Interviewer: A strand-borne tryptophan marks this site on FlhE, a flagellar protein from Alcaligenes.

The target sequence: MGHRASLAWDGEQLSQAITTSSPRTQQRFMPPESIRSQARALGKVEVSYDHNGRAILKSRLCLQGGACVDMNGSVLSTRAFAGQDARHGFVLEHDVWSWAGSTEAVRVRASIRVNYQR

The starting minibinder: EDEYIKAFEEFFKKQGMSEKNAKDYLEAIIEKIRESKDKDKAKKDFIAPFSNNFSKEFLEAFLKNVIQ

Here is the predicted structure of the unmutated complex.
């Protein structure tokens, strides 16, 4: 049998609009089918985001149906999900907790990279 | 004054704002405080949302040196 390459995938999601009347949002990241068909355990997960608004977000990354990791700022690199089932997706949750000025439509652009154990 | 402004701009960028929006956000806050009829309330309202990310001493120094 040949040398096995490292397994990873990337995702990018643009959020729905966040407003003062709807200050919470979720972005869902599902592994592609080619990844879901391979039974490998999760490794390191990296997520980052930016947004087009004048707002401060309180965010966390959750394994779908599982545990969450709080973010300190807009970048997270974590091994907190290591060893868990590779076929689950992730949910990035945002809560706007500080607004500056009138921002009608803050949209979050988030990127994730999910690595798997060999 | 510039060191305080830079510290806030870097904090806003770390929270996901663009550099332009970080600068604009901070300028809007400063202007709102300077134009306020009740400066004490405006300063208190400024401190509250940042108290978990900056020391009270730093926030008060910012207000003193930047807002006057």
């Amino acid at each position: 049998m040949g040398h096995r390459a490292s397994l990873a995938w990337d995702g990018e999601q643009l959020s729905q609009a966040i407003t003062t009347s709807s200050p919470r949002t979720q972005q869902r990241f599902m592994p592609p089918e080619s990844i879901r068909s391979q039974a490998r355990a999760l490794g390191k997960v990296e997520v980052s985001y930016d947004h087009n608004g004048r707002a401060i977000l309180k965010s966390r990354l959750c394994l779908q149906g599982g545990a969450c990791v709080d973010m300190n700022g807009s970048v997270l690199s974590t091994r907190a999900f290591a060893g868990q089932d590779a076929r689950h997706g992730f949910v990035l949750e945002h809560d706007v907790w500080s607004w500056a000025g009138s921002t009608e439509a803050v949209r979050v652009r988030a990127s994730i990279r999910v690595n798997y154990q060999r | 004054e510039d060191e305080y402004i830079k510290a806030f701009e870097e904090f806003f960028k770390k929270q996901g704002m663009s550099e332009k929006n970080a600068k604009d956000y901070l300028e809007a806050i400063i202007e709102k405080i300077r134009e306020s009829k009740d400066k004490d309330k405006a300063k208190k309202d400024f401190i509250a949302p940042f108290s978990n990310n900056f020391s009270k001493e730093f926030l008060e120094a910012f207000l003193k040196n930047v807002i006057q």

How do they meet?

Designer: Every structure and binding outcome here is a computed prediction, not a measurement. Binder K14 and G16 make backbone hydrogen bonds with target S74 and H51, while binder F11 and F50 rest against target I56.

Interviewer: Take binder changes G16->H/F50->W/N53->M. Besides those G16 and F50 contacts, loop residue N53 grazes target W97.

Designer: The variant underperforms the start in silico. It has no reliable pose, so contacts cannot explain why.

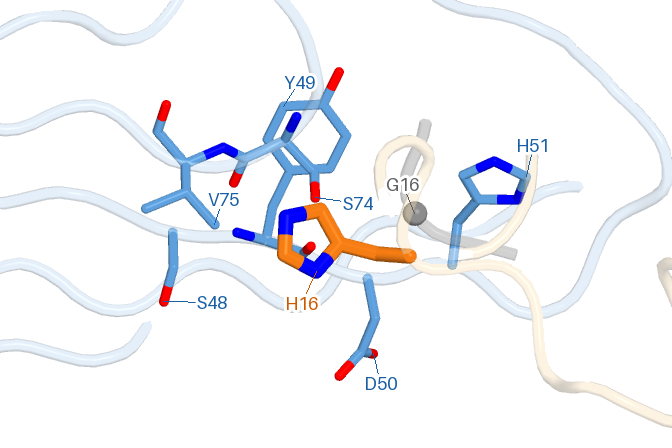
G16->H overlaid on the earlier pose near target H51 and S74, with the old side chain gray, the new orange and target residues blue. Each close-up shows one of several predicted models, with close polar atoms joined by dashes; the text goes by what most predictions agree on, which may be fewer bonds.

Interviewer: And Q15->T/Y25->M? In helix 1, Q15 skims target G73 and its surroundings; in helix 2, Y25 lies against target R54 and A100.

Designer: Predicted binding is about level, so the start stays. T15 remains peripheral, while M25 covers target R54, A55 and I56, perhaps standing in for the ring.

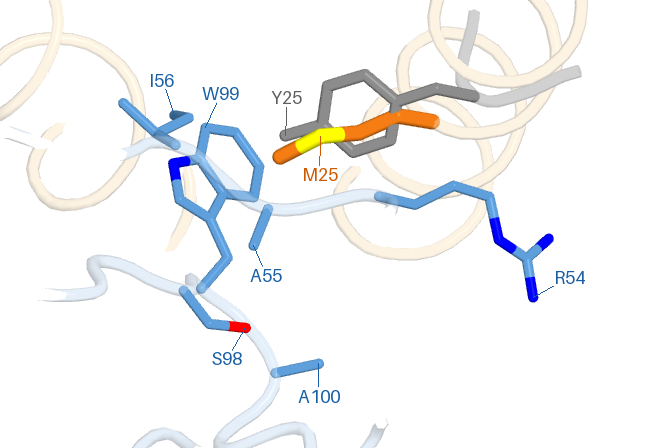
Y25->M beside target R54, I56 and A100.

Interviewer: What about D24->E/Y25->V, where D24 forms a salt bridge with target R54?

Designer: The calculation has no real preference, and the start stays again. E24 retains the bridge and V25 the tyrosine's partners, which may explain the tie.

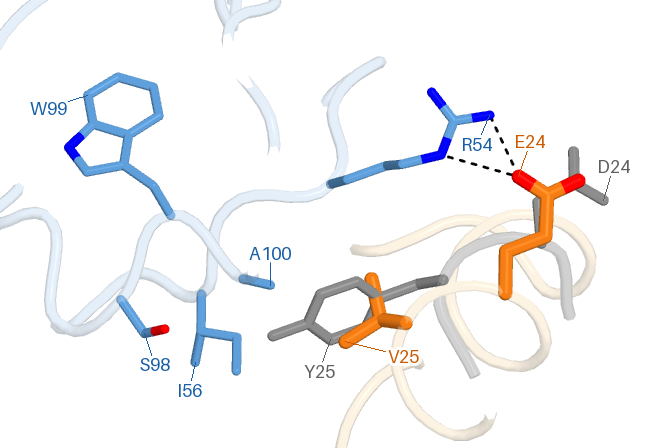
D24->E/Y25->V near target R54 and A100.

Interviewer: Suppose the lightly touching glutamine and bridging aspartate change together, as Q15->F/D24->E.

Designer: That is predicted to boost binding and becomes the best design so far. F15 meets target N72 and G73, while E24 both bridges and lies along target R54. Added packing probably helps, though neither change is isolated.

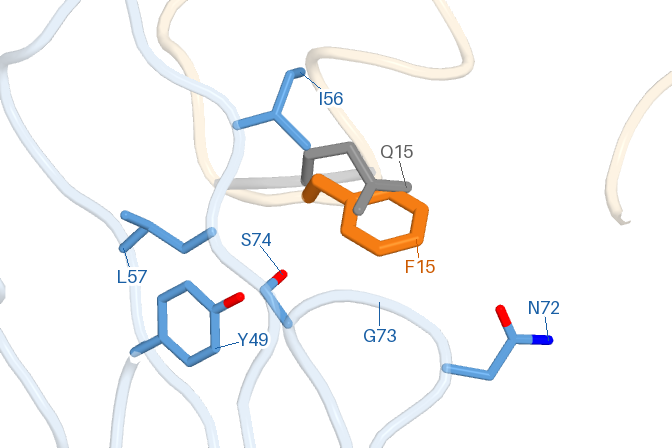
Q15->F beside target N72 and G73.

Interviewer: Then F15->K/M17->W? That replaces the new ring and a loop methionine touching target A55 and I56.

Designer: It is strongly disfavored by the calculation. No dependable pose emerges; losing one ring while crowding the loop with another may spoil the fit.

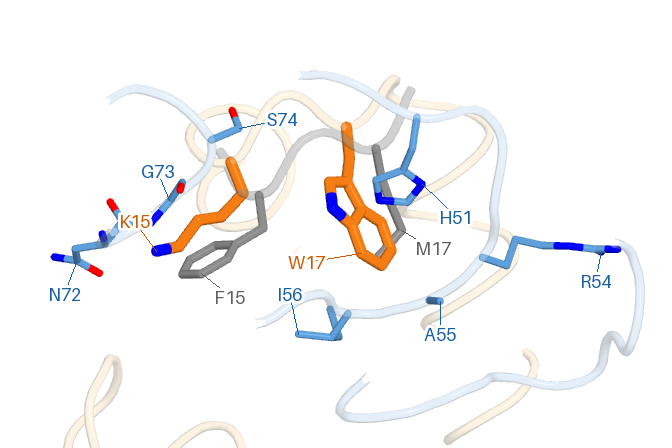
F15->K/M17->W overlaid on the earlier pose near target A55, I56 and G73.

Interviewer: How about F12->L/N52->E? F12 in helix 1 touches target I56, and the binder's loop residue N52 has no stable partner.

Designer: This outperforms in silico, and both changes carry forward. L12 still reaches target I56, and E52 forms a salt bridge with target K58, a plausible contributor.

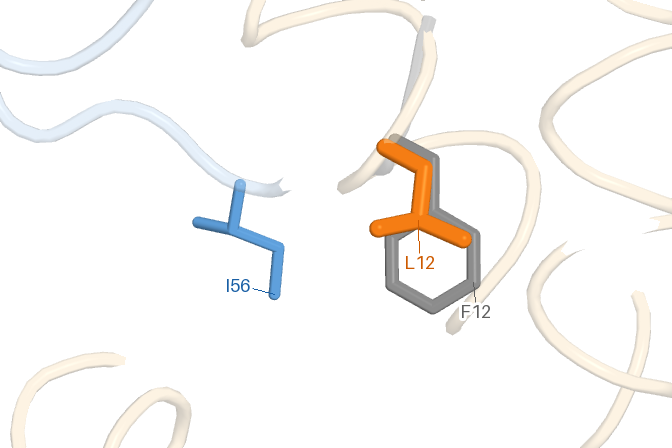
F12->L beside target I56.

Interviewer: And D2->K/F11->L/P49->E? D2 has no lasting contact, F11 now only brushes target I56, and P49 in helix 3 sits against target I56, W97 and S98.

Designer: It is predicted to diminish binding. E49 hydrogen-bonds to target W97 and S98, but neither it nor L11 holds target I56, and K2 stays unengaged. The polar gains may not repay the lost packing.

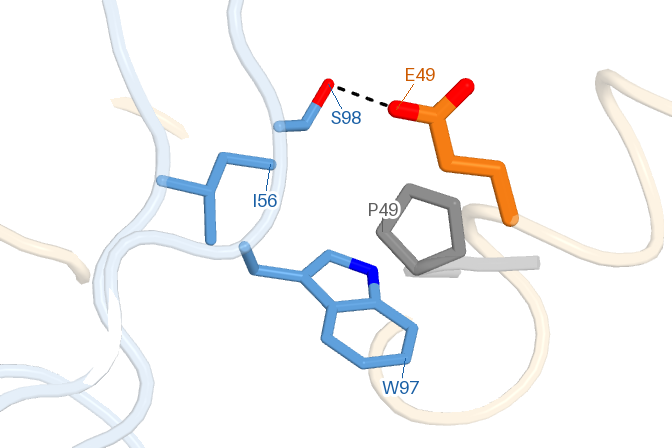
P49->E near target I56, W97 and S98.

Interviewer: What of P49->R/N53->F, replacing that proline and an asparagine now hydrogen-bonded to target N72?

Designer: The calculation favors it, making it the best design so far. R49 and F53 both lean on target W97, and R49 hydrogen-bonds to target S98. Tryptophan's broad ring generally suits arginine and aromatic neighbors, which may be the benefit.

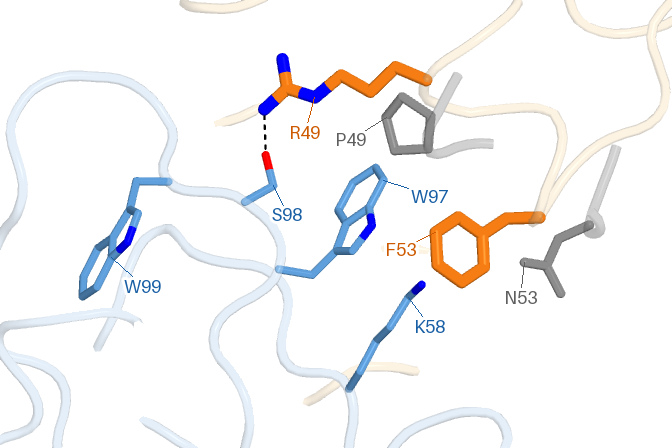
P49->R/N53->F near target W97 and S98, with the old binder overlaid on the new pose.

Interviewer: Consider G16->N/Y25->W. G16 pairs with target H51's backbone; Y25 now spans target R54, A55, I56, W99 and A100 and hydrogen-bonds to S98.

Designer: It underperforms badly in silico. N16 bonds to target Y49's backbone instead, and W25 loses target A55, S98 and W99. Both replacements may be too bulky for the earlier arrangement.

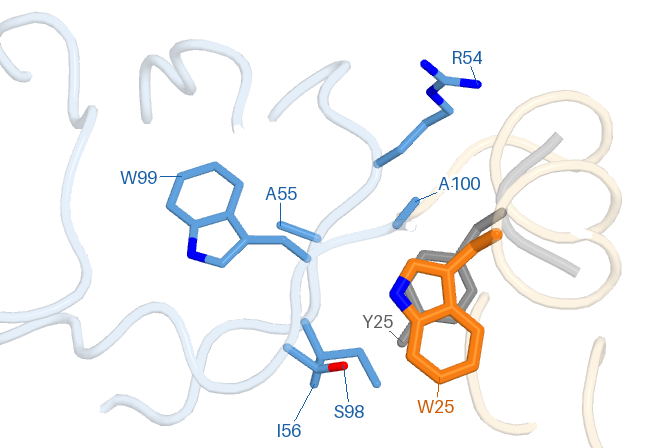
Y25->W among target R54, I56, S98 and A100.

Interviewer: And M17->V/F50->K? At this point M17 lies along target R54, A55 and I56, and F50 against target W97.

Designer: This is predicted to diminish binding sharply. V17 makes only glancing contacts, K50 trades target W97 for a bond to S98, and binder R49 loses both. Valine is probably too short, and lysine may repel the neighboring arginine.

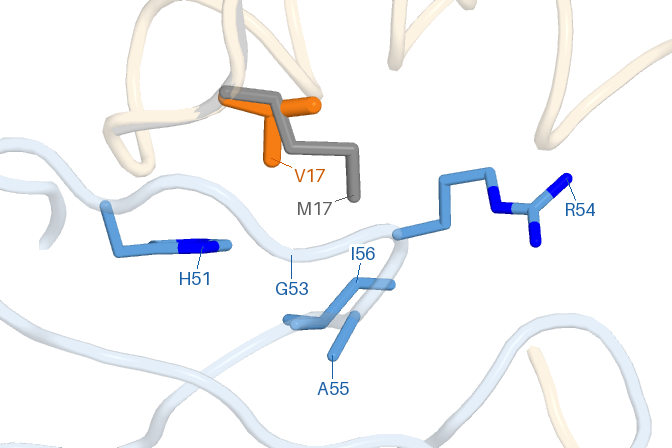
M17->V near target R54, A55 and I56.

Interviewer: In helix 2, what does N21->D/E24->F/Y25->R do? N21 bonds to the backbone of target N52 and G53, E24 bridges to target R54, and Y25 covers its broad patch.

Designer: The calculation heavily disfavors it. Without a trustworthy pose, I can only infer that losing the amide donor and salt bridge, while putting positive charge near target R54, is costly.

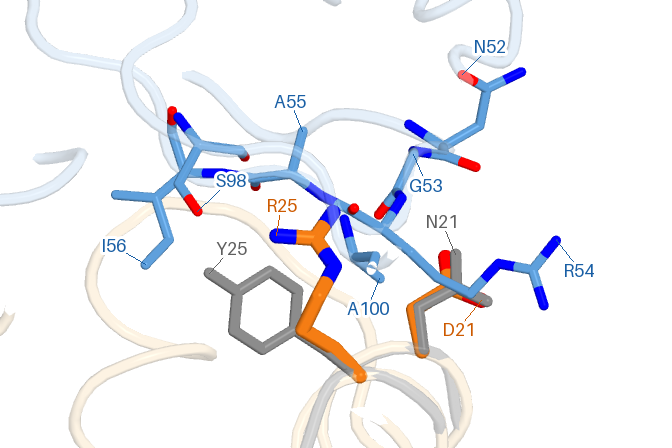
N21->D/Y25->R overlaid on the earlier pose near target N52, G53 and R54.

Interviewer: What about G16->L/R49->V, replacing the glycine at target H51 and the arginine at target W97 and S98?

Designer: It underperforms by a wide margin in silico, and its placement is uncertain. The loop may need glycine's compactness, though valine also lacks arginine's reach.

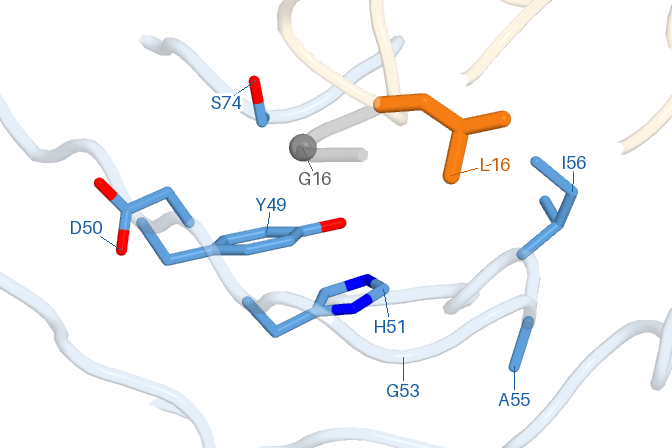
G16->L near target D50 and H51.

Interviewer: And Y25->F/F50->W? Y25 bonds to target S98, and F50 touches target W97.

Designer: The pair is disfavored by the calculation. W50 reaches target I56 as well as W97, but F25 loses the S98 bond and some packing. The missing hydroxyl may matter, or the larger ring at 50.

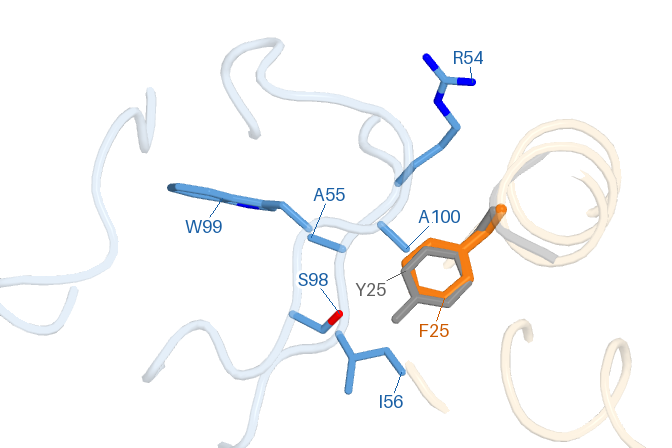
Y25->F beside target R54, S98 and A100.

Interviewer: How does F11->A/R49->K fare? F11 is back against target I56, and R49 holds target W97 and S98.

Designer: It is predicted to diminish binding. K49 keeps both partners while A11 loses contact, so the missing ring is the likelier cause, though it isn't isolated.

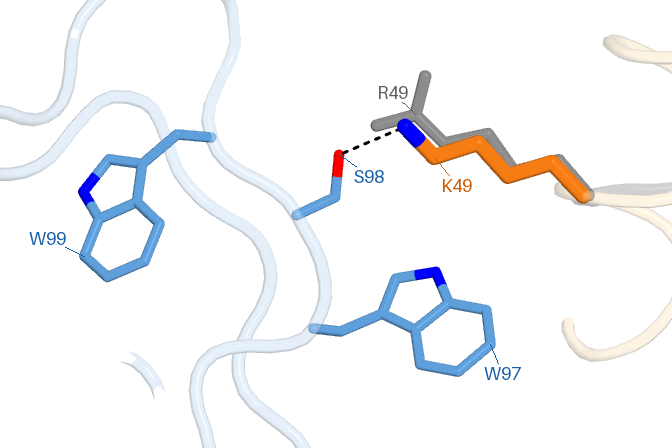
R49->K beside target W97 and S98.

Interviewer: And E1->S/F50->Y/L63->A? F50 rests on target W97; terminal E1 and helix 4's L63 have no consistent target contact.

Designer: It outperforms in silico, and all three carry forward. Y50 stays on target W97, and binder R49 gains a bond to that residue's backbone. S1 and A63 remain unengaged, so the contacts explain little of the gain.

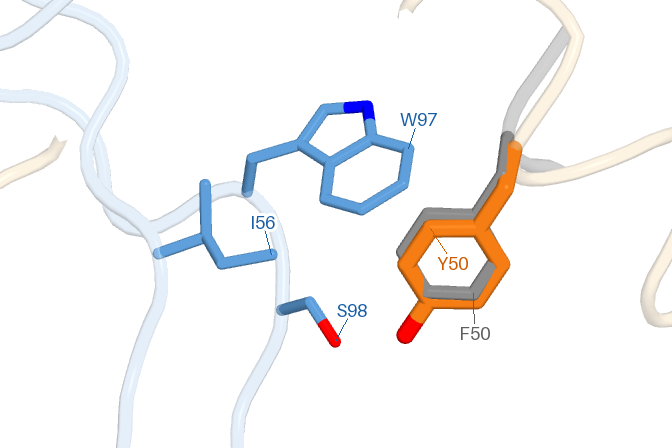
F50->Y near target I56, W97 and S98.

Interviewer: What about reverting with F15->Q/F53->N? F15 touches target I56 and G73, and F53 touches target W97.

Designer: The reversion underperforms in silico. Q15 keeps only target I56, and N53 merely grazes target N72, suggesting that one or both rings supply useful packing.

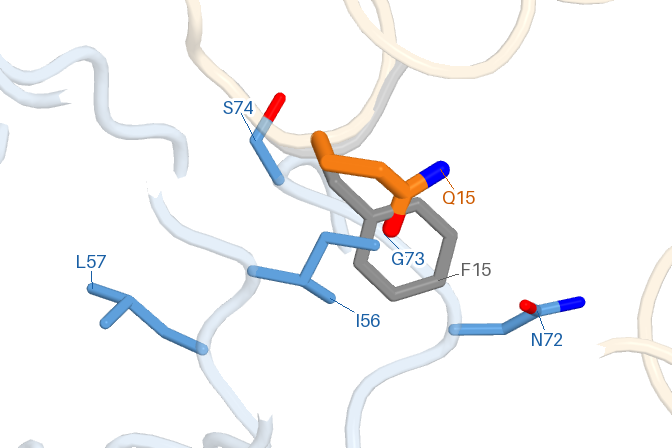
F15->Q near target I56 and G73.

Interviewer: Which design comes out best overall?

Designer: The one carrying E1->S/F12->L/Q15->F/D24->E/P49->R/F50->Y/N52->E/N53->F/L63->A, which far outperforms the start in silico.

Its sequence: SDEYIKAFEEFLKKFGMSEKNAKEYLEAIIEKIRESKDKDKAKKDFIARYSEFFSKEFLEAFAKNVIQ

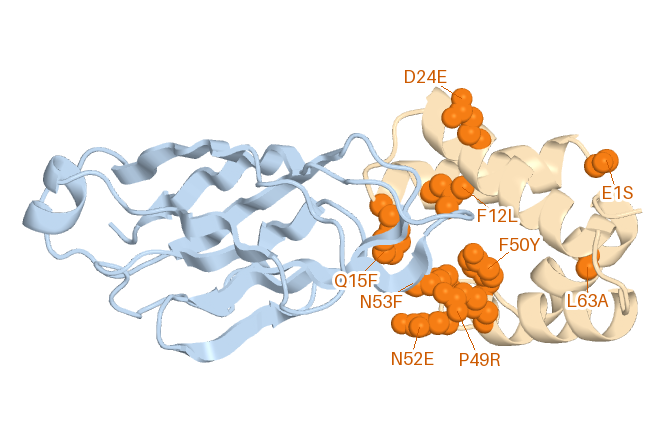
The final complex, with the target pale blue, the binder pale orange and side chains that differ from the start as orange spheres.

Interviewer: So what does this target want from a binder?

Designer: The predictions favor hydrophobic cover for target I56, from binder F11, L12 and F15, and arginine plus aromatic rings around target W97, from binder R49, Y50 and F53. They favor acids at binder 24 and 52, facing target R54 and K58. Binder K14, G16 and N21 supply hydrogen bonds to the target backbone, with flexible M17 alongside. Binder Y25 adds packing and a bond to target S98, although methionine and valine are tolerated there in early variants.

Because the changes come in groups, individual warnings are tentative. Still, the predictions disfavor variants that replace binder G16, shrink F11, swap M17 for valine or tryptophan, put glutamate or valine at 49, or put positive charge in place of the rings at 15, 25 or 50.